# Mutating an antibody Fv against an NfeD-like domain

The starting design is an antibody Fv modelled against an NfeD-like C-terminal domain-containing protein from Actinomycetes. It sits across several target strands and an adjoining proline-rich stretch. All structures and effects on binding described here are computed predictions, not measurements.

Target: MSDPVVGLTGTLTSPIRGAGMLGEVLVAIRGGTELYIARAVEAIPAGTTVLVIGVNPGRIVDVVPWIPPPTPAETI

Starting design: VH: QVQLQQPGAELVKPGASVRLSCKASGYTSTDYLIYWVRQRPGQGLQSIGGILTFVDFENFNERFKTKATLTVDKSSSIAYLQLNSLTSEDSAVYYCTRIVFRSYGTARFYWGQGTLVTVSA VL: DIQMTQTTSSLSASLGDRVTISCRASQDIKNALNWYQQKPDGTVKLLIYYANRLQSGVSSRFSGSGSGTDYSLTIKNLEQEDIATYFCQQPMQFLWTFGGGTKLEIK

The two are predicted to dock like this:
């Protein structure tokens, strides 16, 4: 049985400052919001939308950057 | 700039399997999502699932978990969707899509033209 | 799963009209909302991304609005080529979900 948090997205409330370093992510799950400890293979700033790709003991989730908000100057 | 090429049609018998291809052309990043969507006649769009290329992650809509297999040949930029144990319920247009993640927080969404799969005795 | 609802399944309008198509998400999707046009031949074209950003090459007669759970697509100065089905989609979570579509017909 897969953990229901896998495949969900959230917003980092504290940054991941480098590979394997810990931040925090707020995820909408179970009809509410829940805080998870987040780690990644790279630094990710707070406020970034991330995708949960794995779960580990201790409410630690592995995340990657997910569809980030567009920049105001980006056109094509 | 990126174009996704899919075969136009496939005719298959019930109980058989089919492997649908999706080839990217143009300049492409190595970091992307390949995502598959289907549309049965007269129906809306239904997600099948996707695979990320920059981490070892794939995930499926629950209804397709045993029906579908996703693979990517990164060297050729071809993604494959294999569908097993086909029934007439699987007759649909199958679209591949690609999301290319860019610097500065944007993503580009690309759609193939779709492959019409007809399951008929 | 995030459910996307388009309560109007079909809409009939006249050339030159302004029409608005609604889409509601079952939770806040933070403007992660795309609008697509699907022509009768099955071709799918992205019109609007991130709720209100016009895709390159799309007529400025199309616009998007909304936030949170409630979003709209507006088509002004309706033309014959606008006969199509319009879908909303959330790409916010890994499992994409789509509205049921709104079929636009010209009287």

The prefixes H: and L: mark the binder's heavy and light chains, and unprefixed residues belong to the target. Numbering is sequential along each chain.

On the strand side, CDR-H2 sets H:F54 against V64, H:V55 against I53, and H:F57 against V6, L51 and I53. In the middle, CDR-H3 packs H:F101 on W66, with H:I99 and H:A107 on I67. From CDR-L3, L:F94 covers G7, L51 and W66, while L:P91 rests on I67. Backbone hydrogen bonds link L:P91 to W66, and L:M92 to T9 and W66. Farther out, L:K30 hydrogen-bonds to T11, and L:Y50 lies against P69 and P70.

Each candidate is built on, and compared with, the best design so far, called the parent sequence.

## 1. H:T106P/H:R108K

For H:T106P/H:R108K, the predicted outcome is essentially no change in affinity. Both positions lie in CDR-H3, at the margin of the interface. Threonine grazes P69, P70 and T71, and proline merely grazes P68 and P70. Neither arginine nor lysine at H:108 holds a contact. The hydrogen bond from L:K30 to T11 disappears without evident cost. The parent sequence stays.

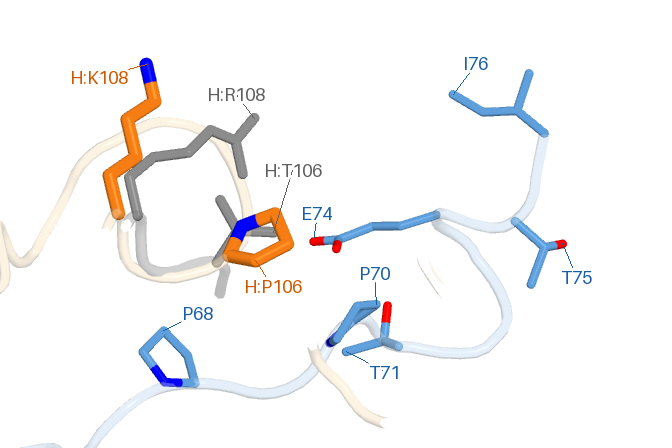
H:T106P/H:R108K near P68, P70, T71 and E74, with old side chains in gray, new ones in orange and target residues in blue. Here and below, any dashes link polar atoms that lie close in one sampled model; the discussion ignores those that don't recur across predictions.

## 2. L:F94I

Relative to the parent sequence, L:F94I lowers predicted affinity and is dropped. Isoleucine at this CDR-L3 position still meets G7, L51 and W66, and even adds a backbone-to-backbone hydrogen bond with G7. However, the bonds from L:P91 to W66 and L:K30 to T11 are lost. A flat ring may seat the loop beside W66 better than a branched side chain does.

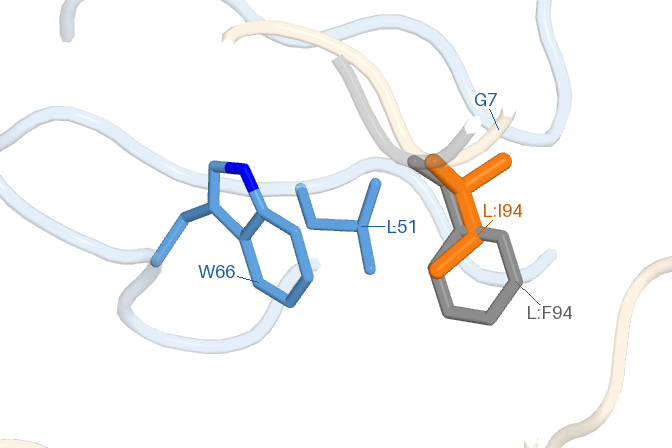
L:F94I with target residues G7, L51 and W66.

## 3. L:P91K/L:Q93L

In the modelled complex, the L:P91K/L:Q93L variant binds far less favorably than the parent sequence. Originally, L:P91 bonds to W66 and packs against I67, while L:Q93 brushes G7, L8, T9 and W66. The variant cannot be placed reliably, so its contacts are unknown. A charged lysine beside nonpolar I67 is a plausible cause, but the two CDR-L3 mutations are not tested apart. Neither is kept.

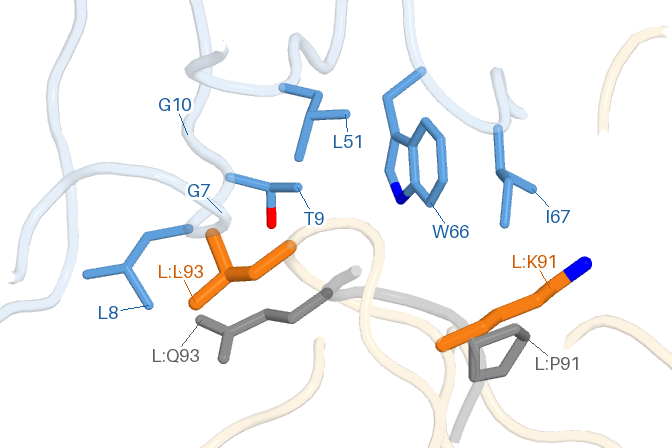
L:P91K/L:Q93L laid onto the parent's pose, with G7, L8, T9, W66 and I67.

## 4. H:F57I/H:G105L

Swapping in H:F57I/H:G105L is expected to leave a much weaker binder, and the pair is discarded. In the parent, H:F57 spans the hydrophobic patch of V6, L51 and I53, whereas H:G105 in CDR-H3 hardly reaches P69. No dependable pose emerges for the variant. Isoleucine may cover the patch poorly, or replacing flexible glycine may strain the loop.

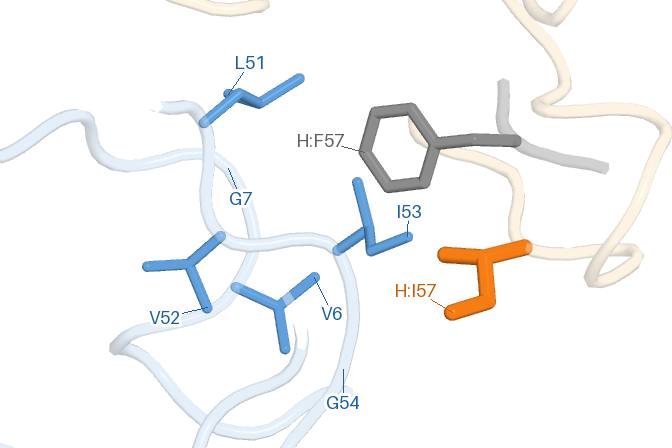
H:F57I with target residues V6, L51 and I53.

## 5. H:L52I/L:F94P

H:L52I/L:F94P is predicted to be strongly unfavorable for binding. H:L52 in CDR-H2 only skims L51, I53 and W66, but L:F94 packs directly against G7, L51 and W66. With the variant's placement uncertain, the cause can only be inferred: proline removes both the aromatic ring and a backbone NH, and restricts the loop's shape. The heavy-chain mutation may also contribute. The parent sequence is retained.

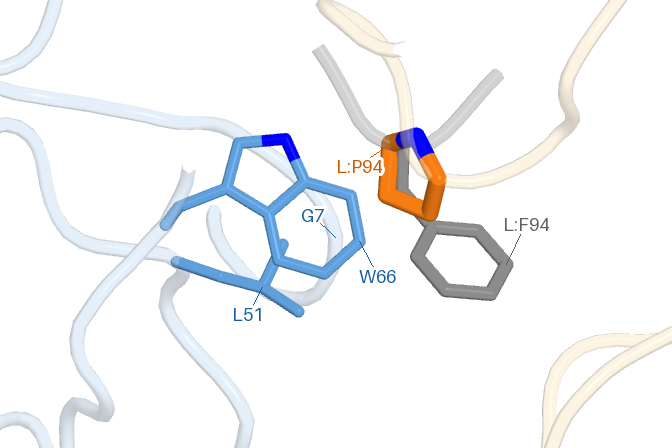
L:F94P beside G7, L51 and W66.

## 6. H:F57L

For H:F57L alone, the prediction is a large loss of affinity, so phenylalanine stays. Replacing the ring that lies on V6, L51 and I53 is enough to leave the complex without a reliable pose. Leucine is also hydrophobic, which suggests that this patch needs the breadth or flatness of the ring. That reading fits the isoleucine of candidate 4 as well.

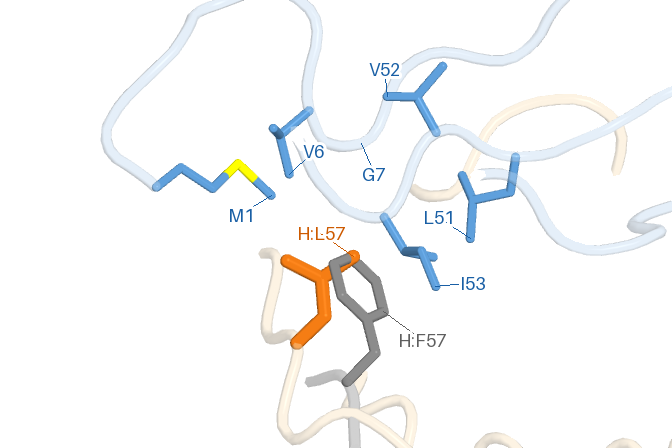
H:F57L with V6, L51, I53 and neighboring target residues.

## 7. H:T106I/H:R108Y

With the parent sequence as the baseline, H:T106I/H:R108Y keeps computed affinity about level. Isoleucine gives up threonine's faint contacts with P69, P70 and T71. Tyrosine, unlike arginine, reaches P72, A73 and E74. The pose shifts, bringing L:Y49 onto P72, and the bonds from L:K30 to T11 and L:P91 to W66 break. Gains and losses appear to cancel, and the pair is not adopted.

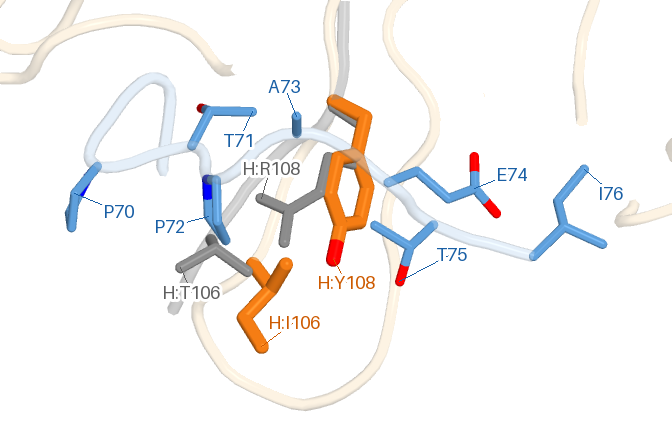
H:T106I/H:R108Y alongside the target stretch from P70 to I76.

## 8. H:Y104S

The H:Y104S variant is modelled to bind about as favorably as the parent sequence, which is kept. Neither tyrosine nor serine at this CDR-H3 position makes a lasting target contact. Although the pose shifts, this ring seems to contribute little.

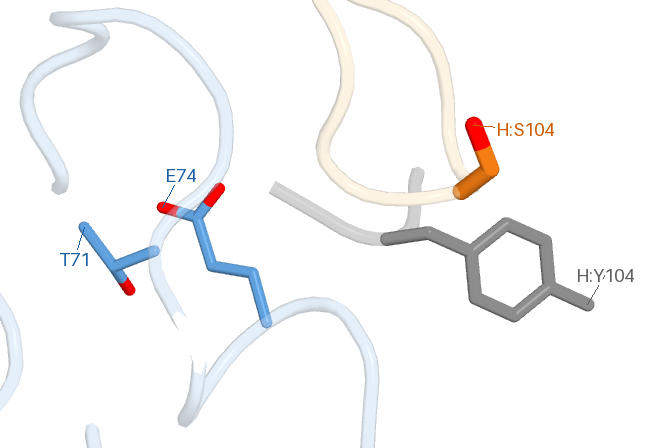
H:Y104S with target residues T71 and E74.

## 9. L:R53Y

Introducing L:R53Y is predicted to make the Fv a much stronger binder. Arginine at this CDR-L2 position only brushes P70 and T71, whereas tyrosine packs against P70 and T75. Aromatic faces pair well with proline rings, which probably explains part of the gain.

Other contacts change too. H:L33 meets W66, H:R102 forms a salt bridge with E42, and H:T106 makes a backbone hydrogen bond to E74, while L:K30 loses T11. Some of the benefit may therefore be indirect. This candidate becomes the parent sequence.

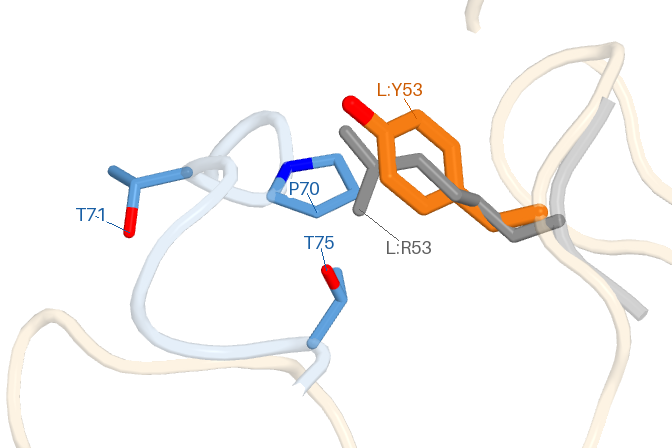
L:R53Y with target residues P70, T71 and T75.

## 10. H:R102S/H:T106P

H:R102S/H:T106P is computed to be unfavorable for binding and is set aside. Serine loses the salt bridge to E42, and proline rests against E74 without threonine's backbone hydrogen bond. H:L33 also leaves W66, and H:I99 leaves I67. Since H:T106P is tolerated in candidate 1, the cost may come from serine, from proline in this new setting, or from their joint effect on central packing.

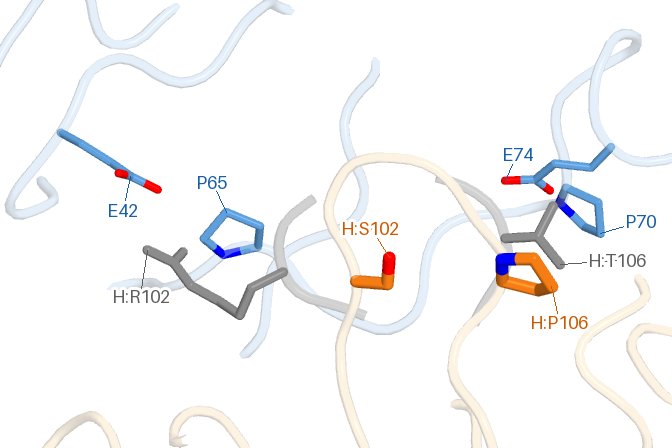
H:R102S/H:T106P with E42, P65, P70 and E74.

## 11. H:T106N/H:A107V

For H:T106N/H:A107V, the expected result is a loss of affinity. Valine packs on I67, which alanine only grazes in the current parent, but asparagine retains just a light touch on E74 in place of the hydrogen bond. The contacts of H:L33 with W66 and L:Y53 with T75 also vanish. These losses seem to outweigh the local gain, and the parent sequence stands.

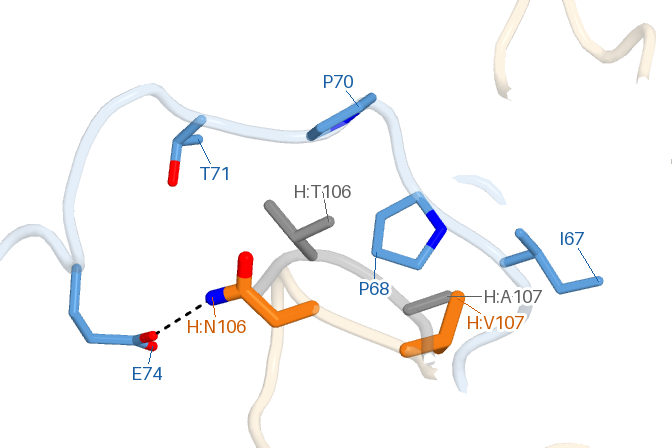
H:T106N/H:A107V with I67, P68, P70, T71 and E74.

## 12. H:F109Y/L:A32W

Compared with the parent sequence, H:F109Y/L:A32W raises predicted affinity. In CDR-L1, alanine has no stable contact, whereas tryptophan reaches T49, I67, P68 and P69. In CDR-H3, tyrosine only skims I67, where phenylalanine packs, and H:T106 loses its bond to E74. Filling unused space with the large indole ring is the likelier source of the gain, although neither mutation is tested alone. Both are carried forward.

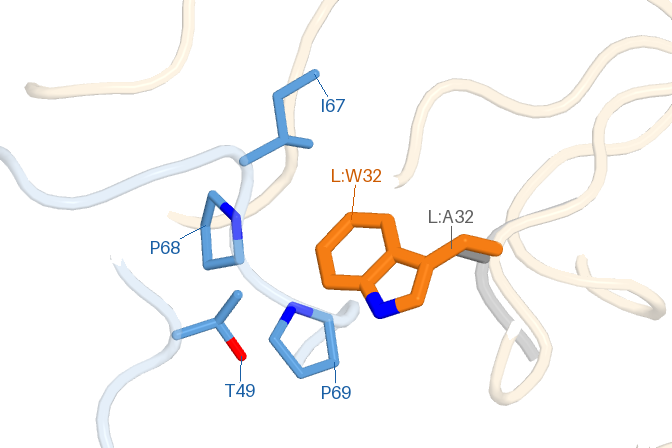
L:A32W with T49, I67, P68 and P69.

## 13. L:P91V/L:M92F

In the modelled complex, the L:P91V/L:M92F variant binds more favorably than the parent sequence and replaces it. Both positions keep their backbone hydrogen bonds, L:91 to W66 and L:92 to T9 and W66. Valine adds packing on I67, which proline lacks in this parent. L:W32 gains a hydrogen bond to the I67 backbone but leaves P68, and H:I99 leaves I67.

A small nonpolar residue at L:91 plausibly suits I67, consistent with the lysine result in candidate 3. Phenylalanine shows no new contact, yet its share of the gain cannot be separated from valine's.

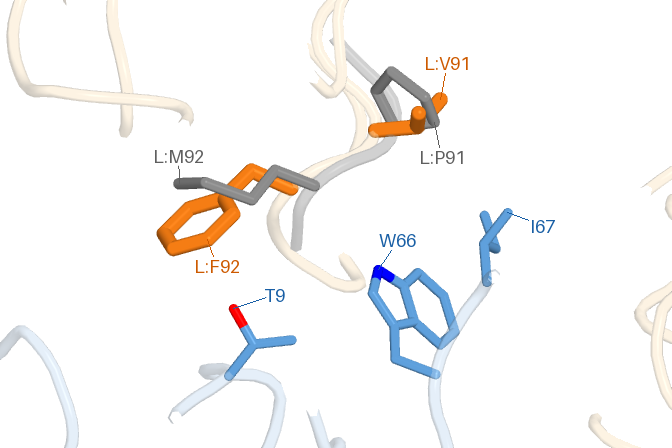
L:P91V/L:M92F with T9, W66 and I67.

## 14. H:R102W/L:Y50H

Swapping in H:R102W/L:Y50H is expected to give an about equally good binder, so the parent sequence stays. Histidine preserves tyrosine's packing on P69 and P70, suggesting that another flat ring can serve. Tryptophan forfeits the E42 salt bridge and finds no steady partner. Meanwhile H:I99 regains I67, and H:F101 loses W66. The salt bridge appears dispensable here, which cautions against blaming candidate 10 on its loss alone.

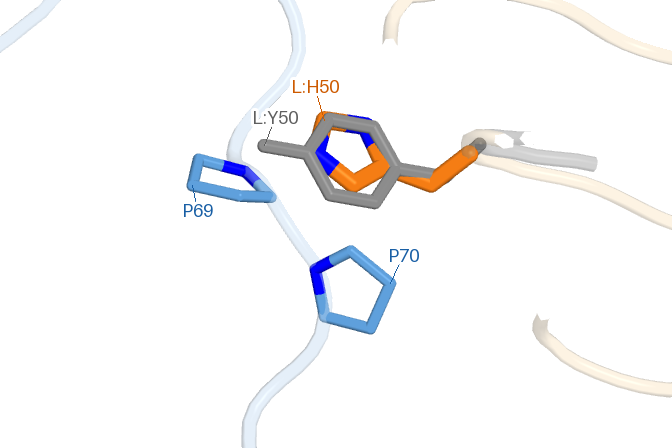
L:Y50H beside P69 and P70.

## 15. H:F54Y/L:W32Y

H:F54Y/L:W32Y is predicted to be roughly neutral for binding. H:F54 only brushes V64 in this parent, whereas tyrosine packs against it and hydrogen-bonds to the P65 backbone. H:F57 also regains L51. At L:32, tyrosine keeps tryptophan's packing on T49, W66 and I67 and its bond to the I67 backbone, but misses P69. The changes may offset each other, and neither is adopted.

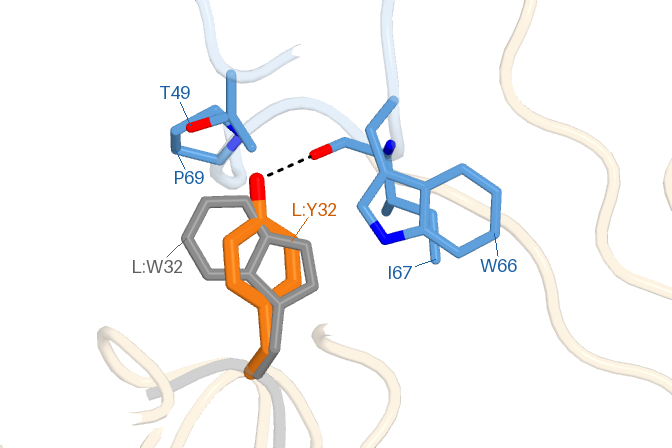
L:W32Y with T49, W66, I67 and P69.

## The final design

The best design is candidate 13, which carries H:F109Y/L:A32W/L:R53Y/L:P91V/L:M92F. It is predicted to bind far better than the starting design, with a confidently modelled interface.

Final design: VH: QVQLQQPGAELVKPGASVRLSCKASGYTSTDYLIYWVRQRPGQGLQSIGGILTFVDFENFNERFKTKATLTVDKSSSIAYLQLNSLTSEDSAVYYCTRIVFRSYGTARYYWGQGTLVTVSA VL: DIQMTQTTSSLSASLGDRVTISCRASQDIKNWLNWYQQKPDGTVKLLIYYANYLQSGVSSRFSGSGSGTDYSLTIKNLEQEDIATYFCQQVFQFLWTFGGGTKLEIK

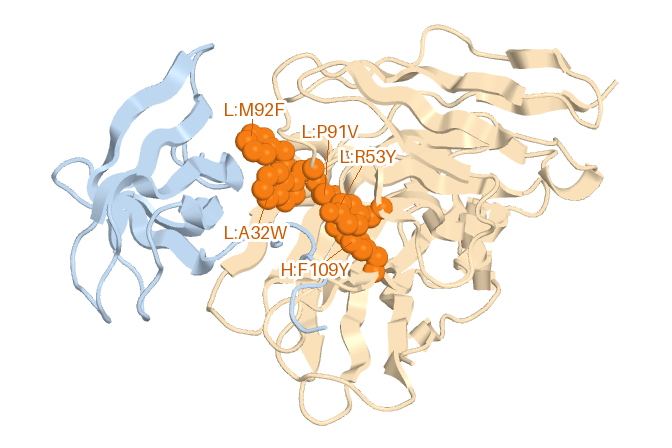
The final complex, with the target in pale blue, the binder in pale orange and side chains that differ from the start as orange spheres.

## What this target wants from a binder

The predictions favor an interface centered on W66 and I67. H:L33, H:F101, L:W32, L:V91 and L:F94 surround this pair, while CDR-L3 makes backbone hydrogen bonds to G7, T9 and W66. Judging from paired mutations, L:91 suits a compact nonpolar residue, and L:32 an aromatic that can donate a hydrogen bond.

On either side, the models prefer rings: phenylalanine at H:57 over V6 and I53, phenylalanine at L:94 over G7 and L51, and aromatics at L:49, L:50 and L:53 against the prolines. Tyrosine at L:53 gives the clearest single gain.

The predictions argue against aliphatic replacements at H:57 or L:94 and, less certainly, against a charge at L:91 or CDR-H3 changes that loosen packing on W66. The outlying polar contacts to T11 and E42 appear expendable, and the mutations tried at H:104 and H:108 bring no net predicted benefit.